The target is the Peptidase M15A C-terminal domain-containing protein.

Target sequence: MVQTSGNMTKSKWVEIYGKRLADHDATNFSALEICDVGRRSGDVVLTAPRLELLENAYKLIDVLEWLRAEGGVAPVLINSWYRSPGYNKAIGGVSHSMHMTLGAADVVKVGCTPAEVTDMLEGHSDAKLFGLGRYKTFSHVDVRGMIGRPSPARWGSNE

Starting minibinder sequence: MLSRTSLRYVEKLAYIAAQLKARGDPHAAEAQKILATAEELSDEERYEILKEFKRVVTRGDRF

Predicted complex (target, then binder):
């Protein structure tokens, strides 16, 4: 692992988030699930989010905890959550990706199809505030309307 | 004794392993073997295994 001045280490991120997790009612989502600090795309590494973005993560966590319980309790697994700007660009992400805000995640619910997950999220009382994207192997959910971005947003198909 | 975070990883691994077994997935036996060691791993190792378990449960390939 190469550290530069001003960059938070993976271990420091885990420590800081762990303290914040204890304050936010022991959620089902860990620091590395939210941001896998040091994950690489070529020469570009994923870096930790600025801490002020954690308020956005808490909004999404509440939605994902609801999703975990909806239709029967089962794990919600995270394929992608936070993307630092350089990492987002390196993997071909759009320039205004909600993943850069901590307010978006690409998820799978065990025992459910991606289509079923998106359909469950459409039933959420705050669904008009969500961006929901349908993909073949996962579901995108973001809380864009809760952080002042145009909502709702819908895209994709599970094919 | 496992921390809260460590317990969450182990629980997710256990749930996925149980789902593979329930659906008769050919990876179920290997998943159970991996799960048996999960309490002895670091959280970073557990996270890496969780990524592999996710790949198997969603796509049905690899261990």

All structures and binding effects described here were computed with a model rather than measured.

The first variant was E44Y/L50F, both in the binder's third helix. E44 had formed a salt bridge with target K10, while L50 only grazed target E33 and L77. E44Y/L50F — predicted call: far worse. The model could not place the variant reliably, so its contacts were unknown. Losing the salt bridge or crowding the interface with aromatic rings could have been responsible, but the substitutions could not be judged separately. The starting design remained the current lead.

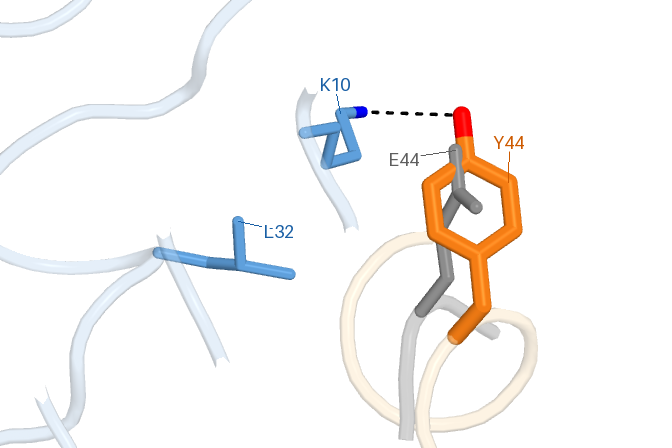
E44Y near target K10 and L32, with the old side chain in gray, the new one in orange and target residues in blue. The close-ups each come from a single predicted structure, whose polar contacts are dashed; a bond that most other predictions lack is treated as absent in the text.

Y9F removed the hydroxyl from a tyrosine in the binder's first helix that had hydrogen-bonded to target S30 and packed against it. For Y9F, the model expected binding to fall. Again, no dependable binding pose emerged. Phenylalanine keeps the ring but cannot make that hydrogen bond, which suggested that the hydroxyl helped seat the binder. Y9 was retained.

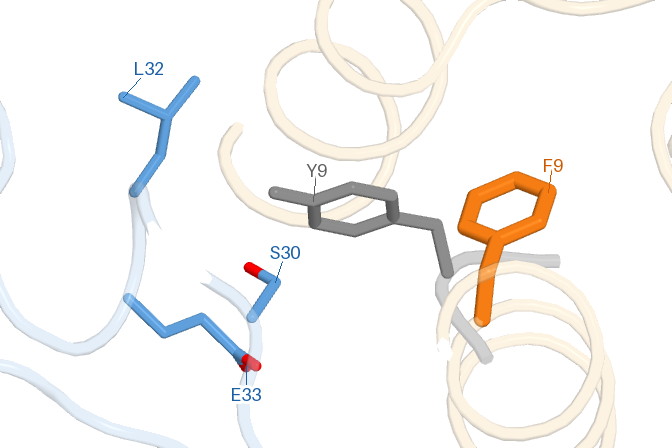
Y9F beside target S30, L32 and E33.

K54M replaced a third-helix lysine that had lain against target L77 and hydrogen-bonded to the backbone of target I78. Once K54M was introduced, the predicted interaction strengthened. The methionine packed against target L77, N79 and V108, and binder T58 gained contacts with target N79 and T137, although binder Q19 left target V110. A flexible, uncharged side chain probably suited this largely hydrophobic strand surface better than a charge that is costly to bury. This variant became the current lead.

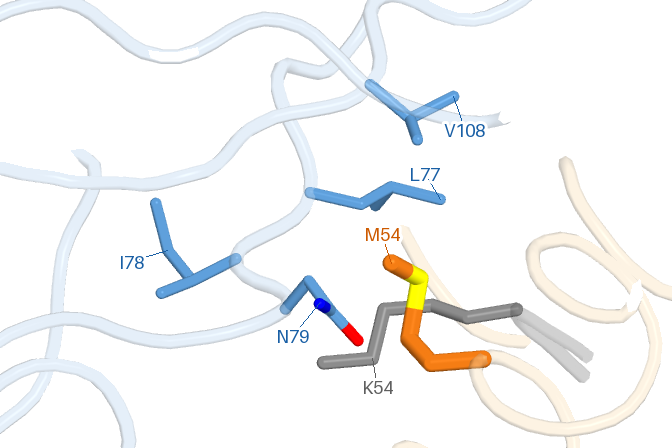
K54M among target L77, I78, N79 and V108.

V57Y lay about a turn farther along the same helix, where the valine had made no lasting contact with the target. V57Y — computed call: better. The tyrosine reached target V108 and V110 and hydrogen-bonded to the backbone of target G111. Contacts elsewhere were reshuffled, with binder K12 meeting target P75 and binder R8 leaving target T27. The likely benefit was reach: the ring covered nonpolar surface that valine had missed, and its hydroxyl found a partner. V57Y joined K54M in the current lead.

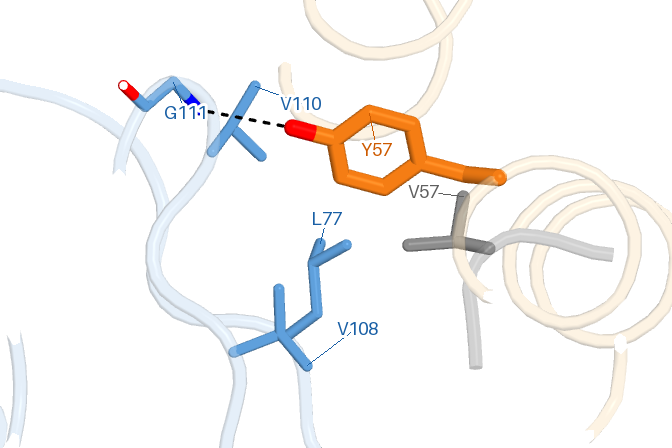
V57Y with target L77, V108, V110 and G111.

R4P/Y15A changed the first helix. R4 had packed against target D25 and hydrogen-bonded to its backbone, and Y15 had rested on target A74 and P75. For R4P/Y15A, the model expected binding to rise. P4 had no persistent target contact, but A15 sat against target P75 and V110, and binder E11 also reached P75. A small side chain may have let the helix settle more snugly, and proline is often tolerated near the start of a helix. Neither substitution could be credited alone, and both were carried forward.

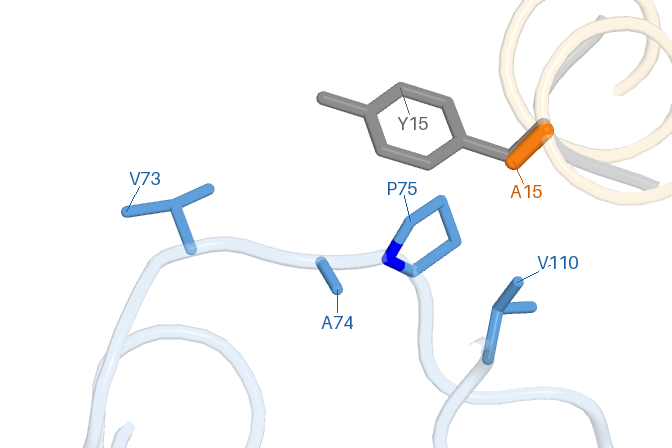
Y15A near target V73, A74, P75 and V110.

Y9F was then tried in this new background, where Y9 hydrogen-bonded to target S30 and packed against both S30 and target E33. Once Y9F was introduced, the modelled interaction weakened. The phenylalanine held no consistent contact with the target, and new contacts from binder R8 to target F29 and S30 did not compensate. As before, the ring apparently needed its polar tip to stay engaged. The current lead kept Y9.

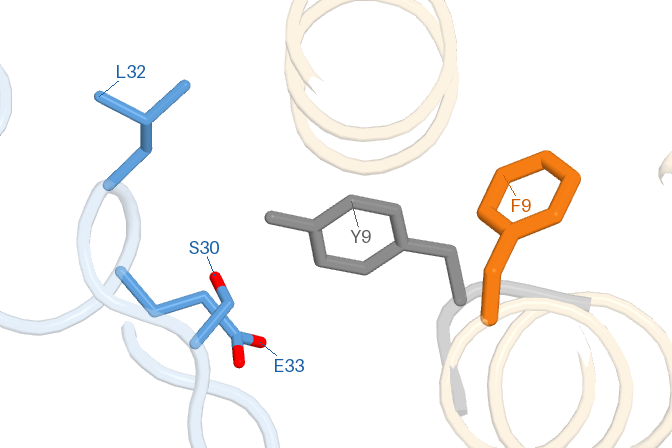
Y9F next to target S30, L32 and E33.

L50Y enlarged a third-helix leucine that only brushed target E33. L50Y — predicted call: worse. The tyrosine hydrogen-bonded to target E33 and the backbone of target I78, and packed against E33 and target L77, so the contacts did not explain the decline. A bulky ring might have strained the packing here, which would also fit the earlier variant containing L50F. Additional contacts did not guarantee a better prediction, and L50 stayed.

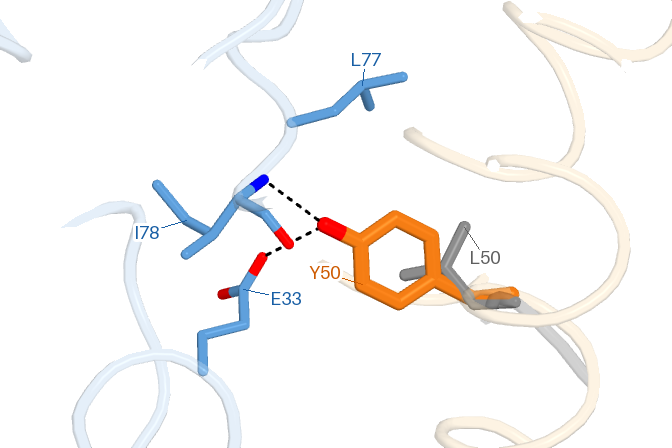
L50Y with target E33, L77 and I78.

Q19A shortened a first-helix glutamine that had leaned on target V110. For Q19A, the model expected binding to hold at about the same level. The alanine scarcely reached V110, implying that the glutamine contact contributed little, perhaps because binder A15 and Y57 already covered that residue. The current lead was unchanged.

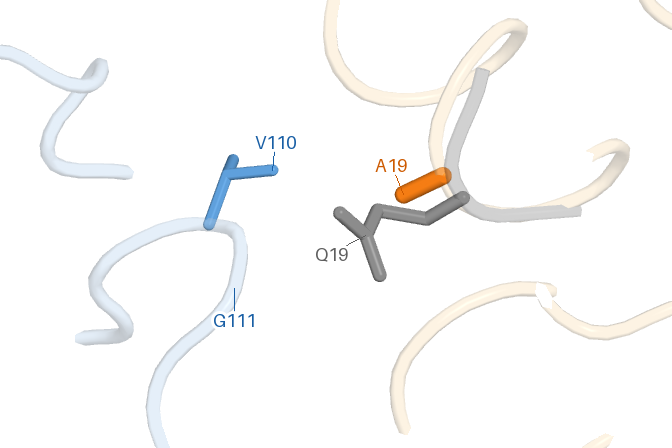
Q19A near target V110 and G111.

Y9H/E44M altered both contacting helices. Y9 had engaged target S30 and E33, and E44 in the current lead packed against target K10. Once Y9H/E44M was introduced, the predicted interaction weakened. H9 preserved the hydrogen bond and packing with S30 but missed E33, while M44 touched target K10 and S11. Either histidine's shorter reach or the loss of a negative charge near K10 could have mattered. Neither substitution was kept.

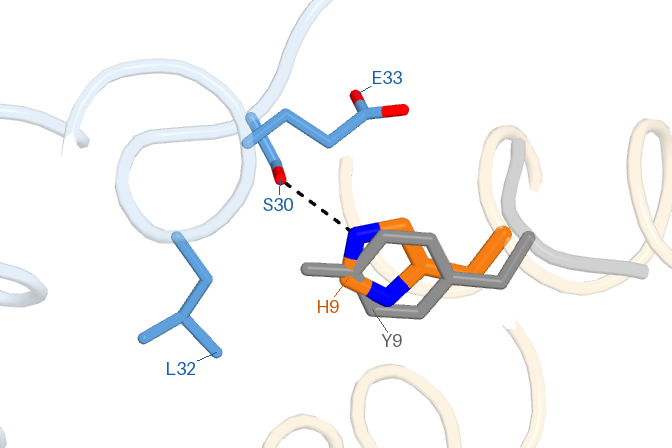
Y9H beside target S30, L32 and E33.

Y57V restored the original valine in place of a tyrosine that packed against target L77 and V110 and hydrogen-bonded to the backbone of target G111. Y57V — computed call: worse. The valine made only glancing contact with target T137, and the salt bridge between binder K51 and target D36 also disappeared. The reversal supported the inference that this position needed a side chain long enough to reach the V110 loop. Y57 remained.

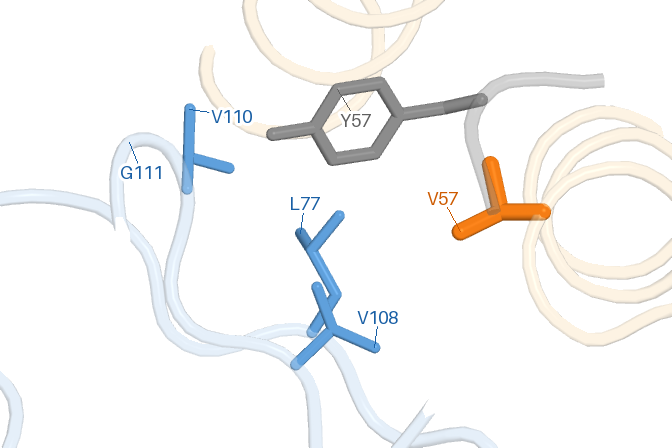
Y57V with target L77, V108, V110 and G111.

Y9H was next tested alone, again replacing the tyrosine that spanned target S30 and E33. For Y9H, the model expected binding to fall. Histidine still hydrogen-bonded to S30 and packed against it, but did not reach E33. The hydrogen bond was therefore apparently insufficient without tyrosine's size and shape. Y9H might also have accounted for the decline of Y9H/E44M, leaving the effect of E44M unresolved. The current lead stood.

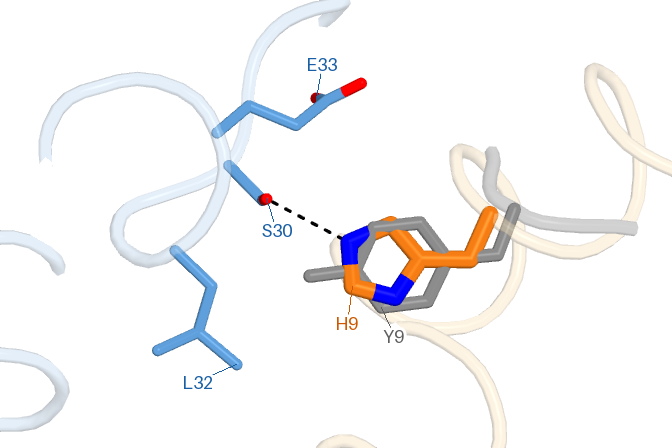
Y9H on its own, near target S30, L32 and E33.

R8F replaced a first-helix arginine that, in the current lead, hydrogen-bonded to the backbone of target T27 and lay along target T27 and N28. Once R8F was introduced, the modelled interaction weakened sharply. The phenylalanine packed against target N28, F29, S30 and E33, and the binder shifted, breaking contacts of binder Y9 with target E33 and binder M54 with target I78. This polar loop probably favored a flexible hydrogen-bond donor over a rigid, nonpolar ring. R8 was retained.

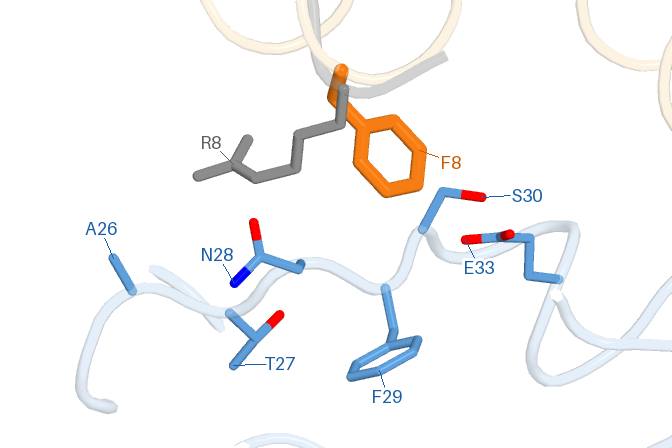
R8F with target A26, T27, N28, F29, S30 and E33.

T5I/Y9F changed positions a turn apart in the first helix. T5 had only skimmed target S30, whereas Y9 had hydrogen-bonded to it and packed against it and target E33. T5I/Y9F — predicted call: worse. I5 packed against S30, but F9 again lacked a stable contact, and binder Y47 lost its hydrogen bond to the backbone of target L32. Added nonpolar packing seemingly could not replace the tyrosine hydroxyl, and the pair was discarded.

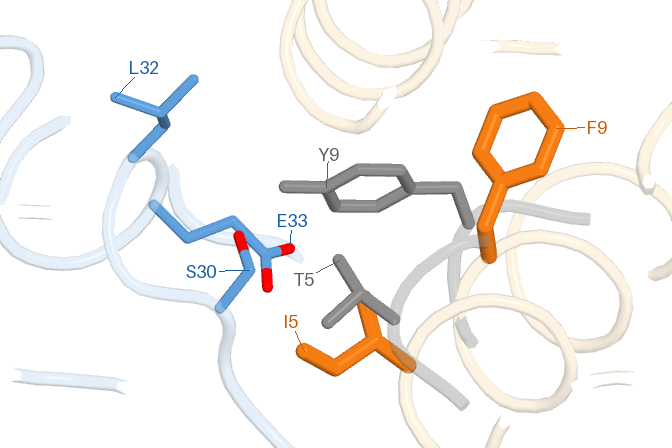
T5I and Y9F near target S30, L32 and E33.

Y9R put a long, positively charged side chain in place of the ring that contacted target S30 and E33. For Y9R, the model expected binding to fall steeply. The arginine hardly met S30 and formed no salt bridge with E33. The binder moved, losing the salt bridge from binder E11 to target R68 and the hydrogen bond from binder Y57 to target G111. Tyrosine's shape likely helped position the whole binder, so a nearby opposite charge was a poor guide to substitution. Y9 stayed.

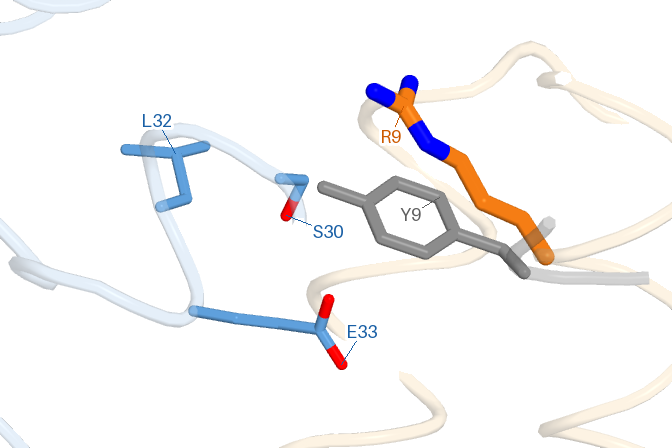
Y9R beside target S30, L32 and E33.

T58Q lengthened a third-helix threonine that had rested against target V108. Once T58Q was introduced, the predicted interaction persisted essentially unaltered. The glutamine kept the V108 contact and added a hydrogen bond to target N79. That bond may have done little more than replace bonds to water, as often happens at an interface's edge. The current lead kept T58.

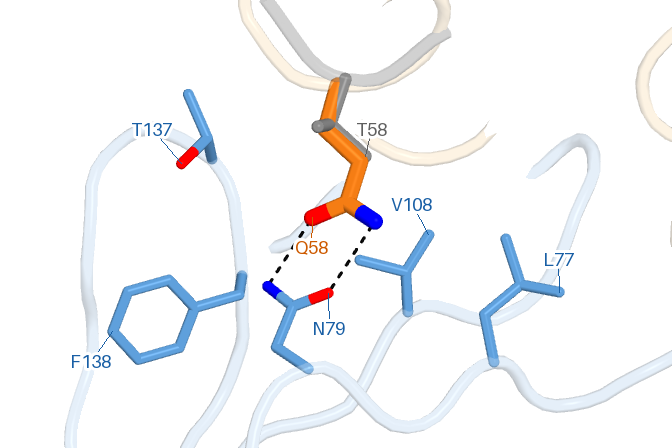
T58Q with target L77, N79, V108, T137 and F138.

Y9D/E48M added a negative charge to the first helix and removed one from the third. Y9 had contacted target S30 and E33, and E48 had sat near the similarly charged target D36. Y9D/E48M — computed call: far worse. D9 lost the S30 contacts and placed its charge close to E33, M48 made no sustained contact, and binder K51 lost its salt bridge with D36. Repulsion and the missing ring were plausible causes, though the effect of E48M could not be separated. Neither was carried forward.

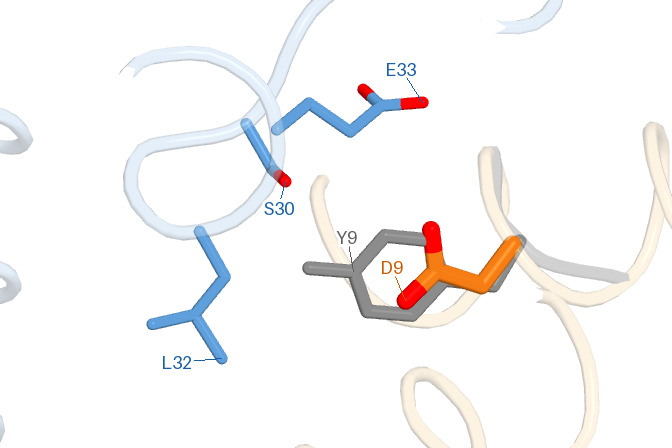
Y9D near target S30, L32 and E33.

M54I put a branched side chain in place of the third-helix methionine that packed against target L77 and I78. For M54I, the model expected binding to hold roughly steady. The isoleucine kept L77 but not I78, while binder Y57 gained contact with target V108. Hydrophobic character seemed to matter more here than exact shape, and M54 remained in the current lead.

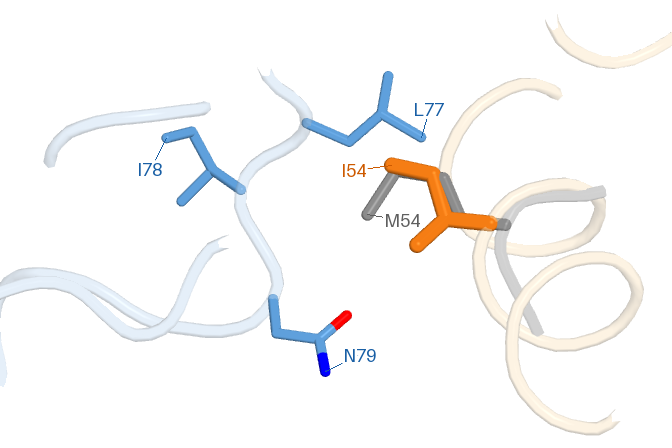
M54I with target L77, I78 and N79.

The best design overall carried R4P/Y15A/K54M/V57Y. Its predicted binding was far better than that of the starting design, and its interface was modelled with confidence.

Final sequence: MLSPTSLRYVEKLAAIAAQLKARGDPHAAEAQKILATAEELSDEERYEILKEFMRVYTRGDRF

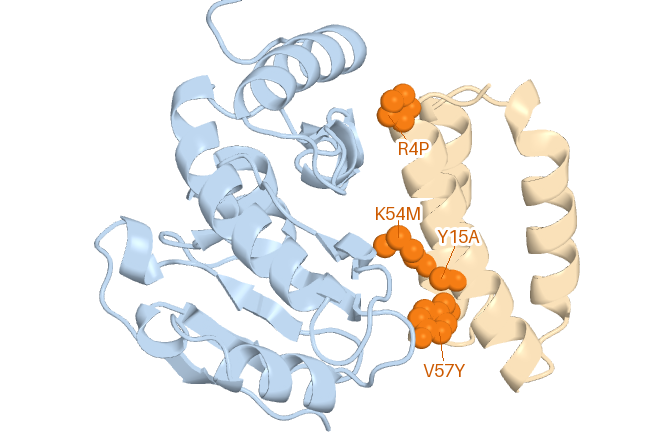
The final complex, with the target in pale blue, the binder in pale orange and side chains that differ from the start as orange spheres.

Against this target, the predictions favored polar anchors beside a hydrophobic patch. At target T27, N28, S30 and E33, they favored arginine at binder position 8 and tyrosine at position 9, which no tested replacement matched. On the patch around target L77 and V110, they favored a nonpolar residue such as methionine or isoleucine at binder position 54, and a tyrosine at 57 that reached the G111 backbone. Alanine at 15 was favored together with proline at 4, while positions 19 and 58 tolerated the changes tried.

Binder E11, K12 and K51 formed modelled salt bridges with target R68, E33 and D36, respectively, and binder I16 and Y47 packed against target L77 and L32, but none was tested by substitution. The predictions argued against phenylalanine at binder position 8, a charged or smaller side chain at 9, an aromatic ring at 50 and a return to valine at 57.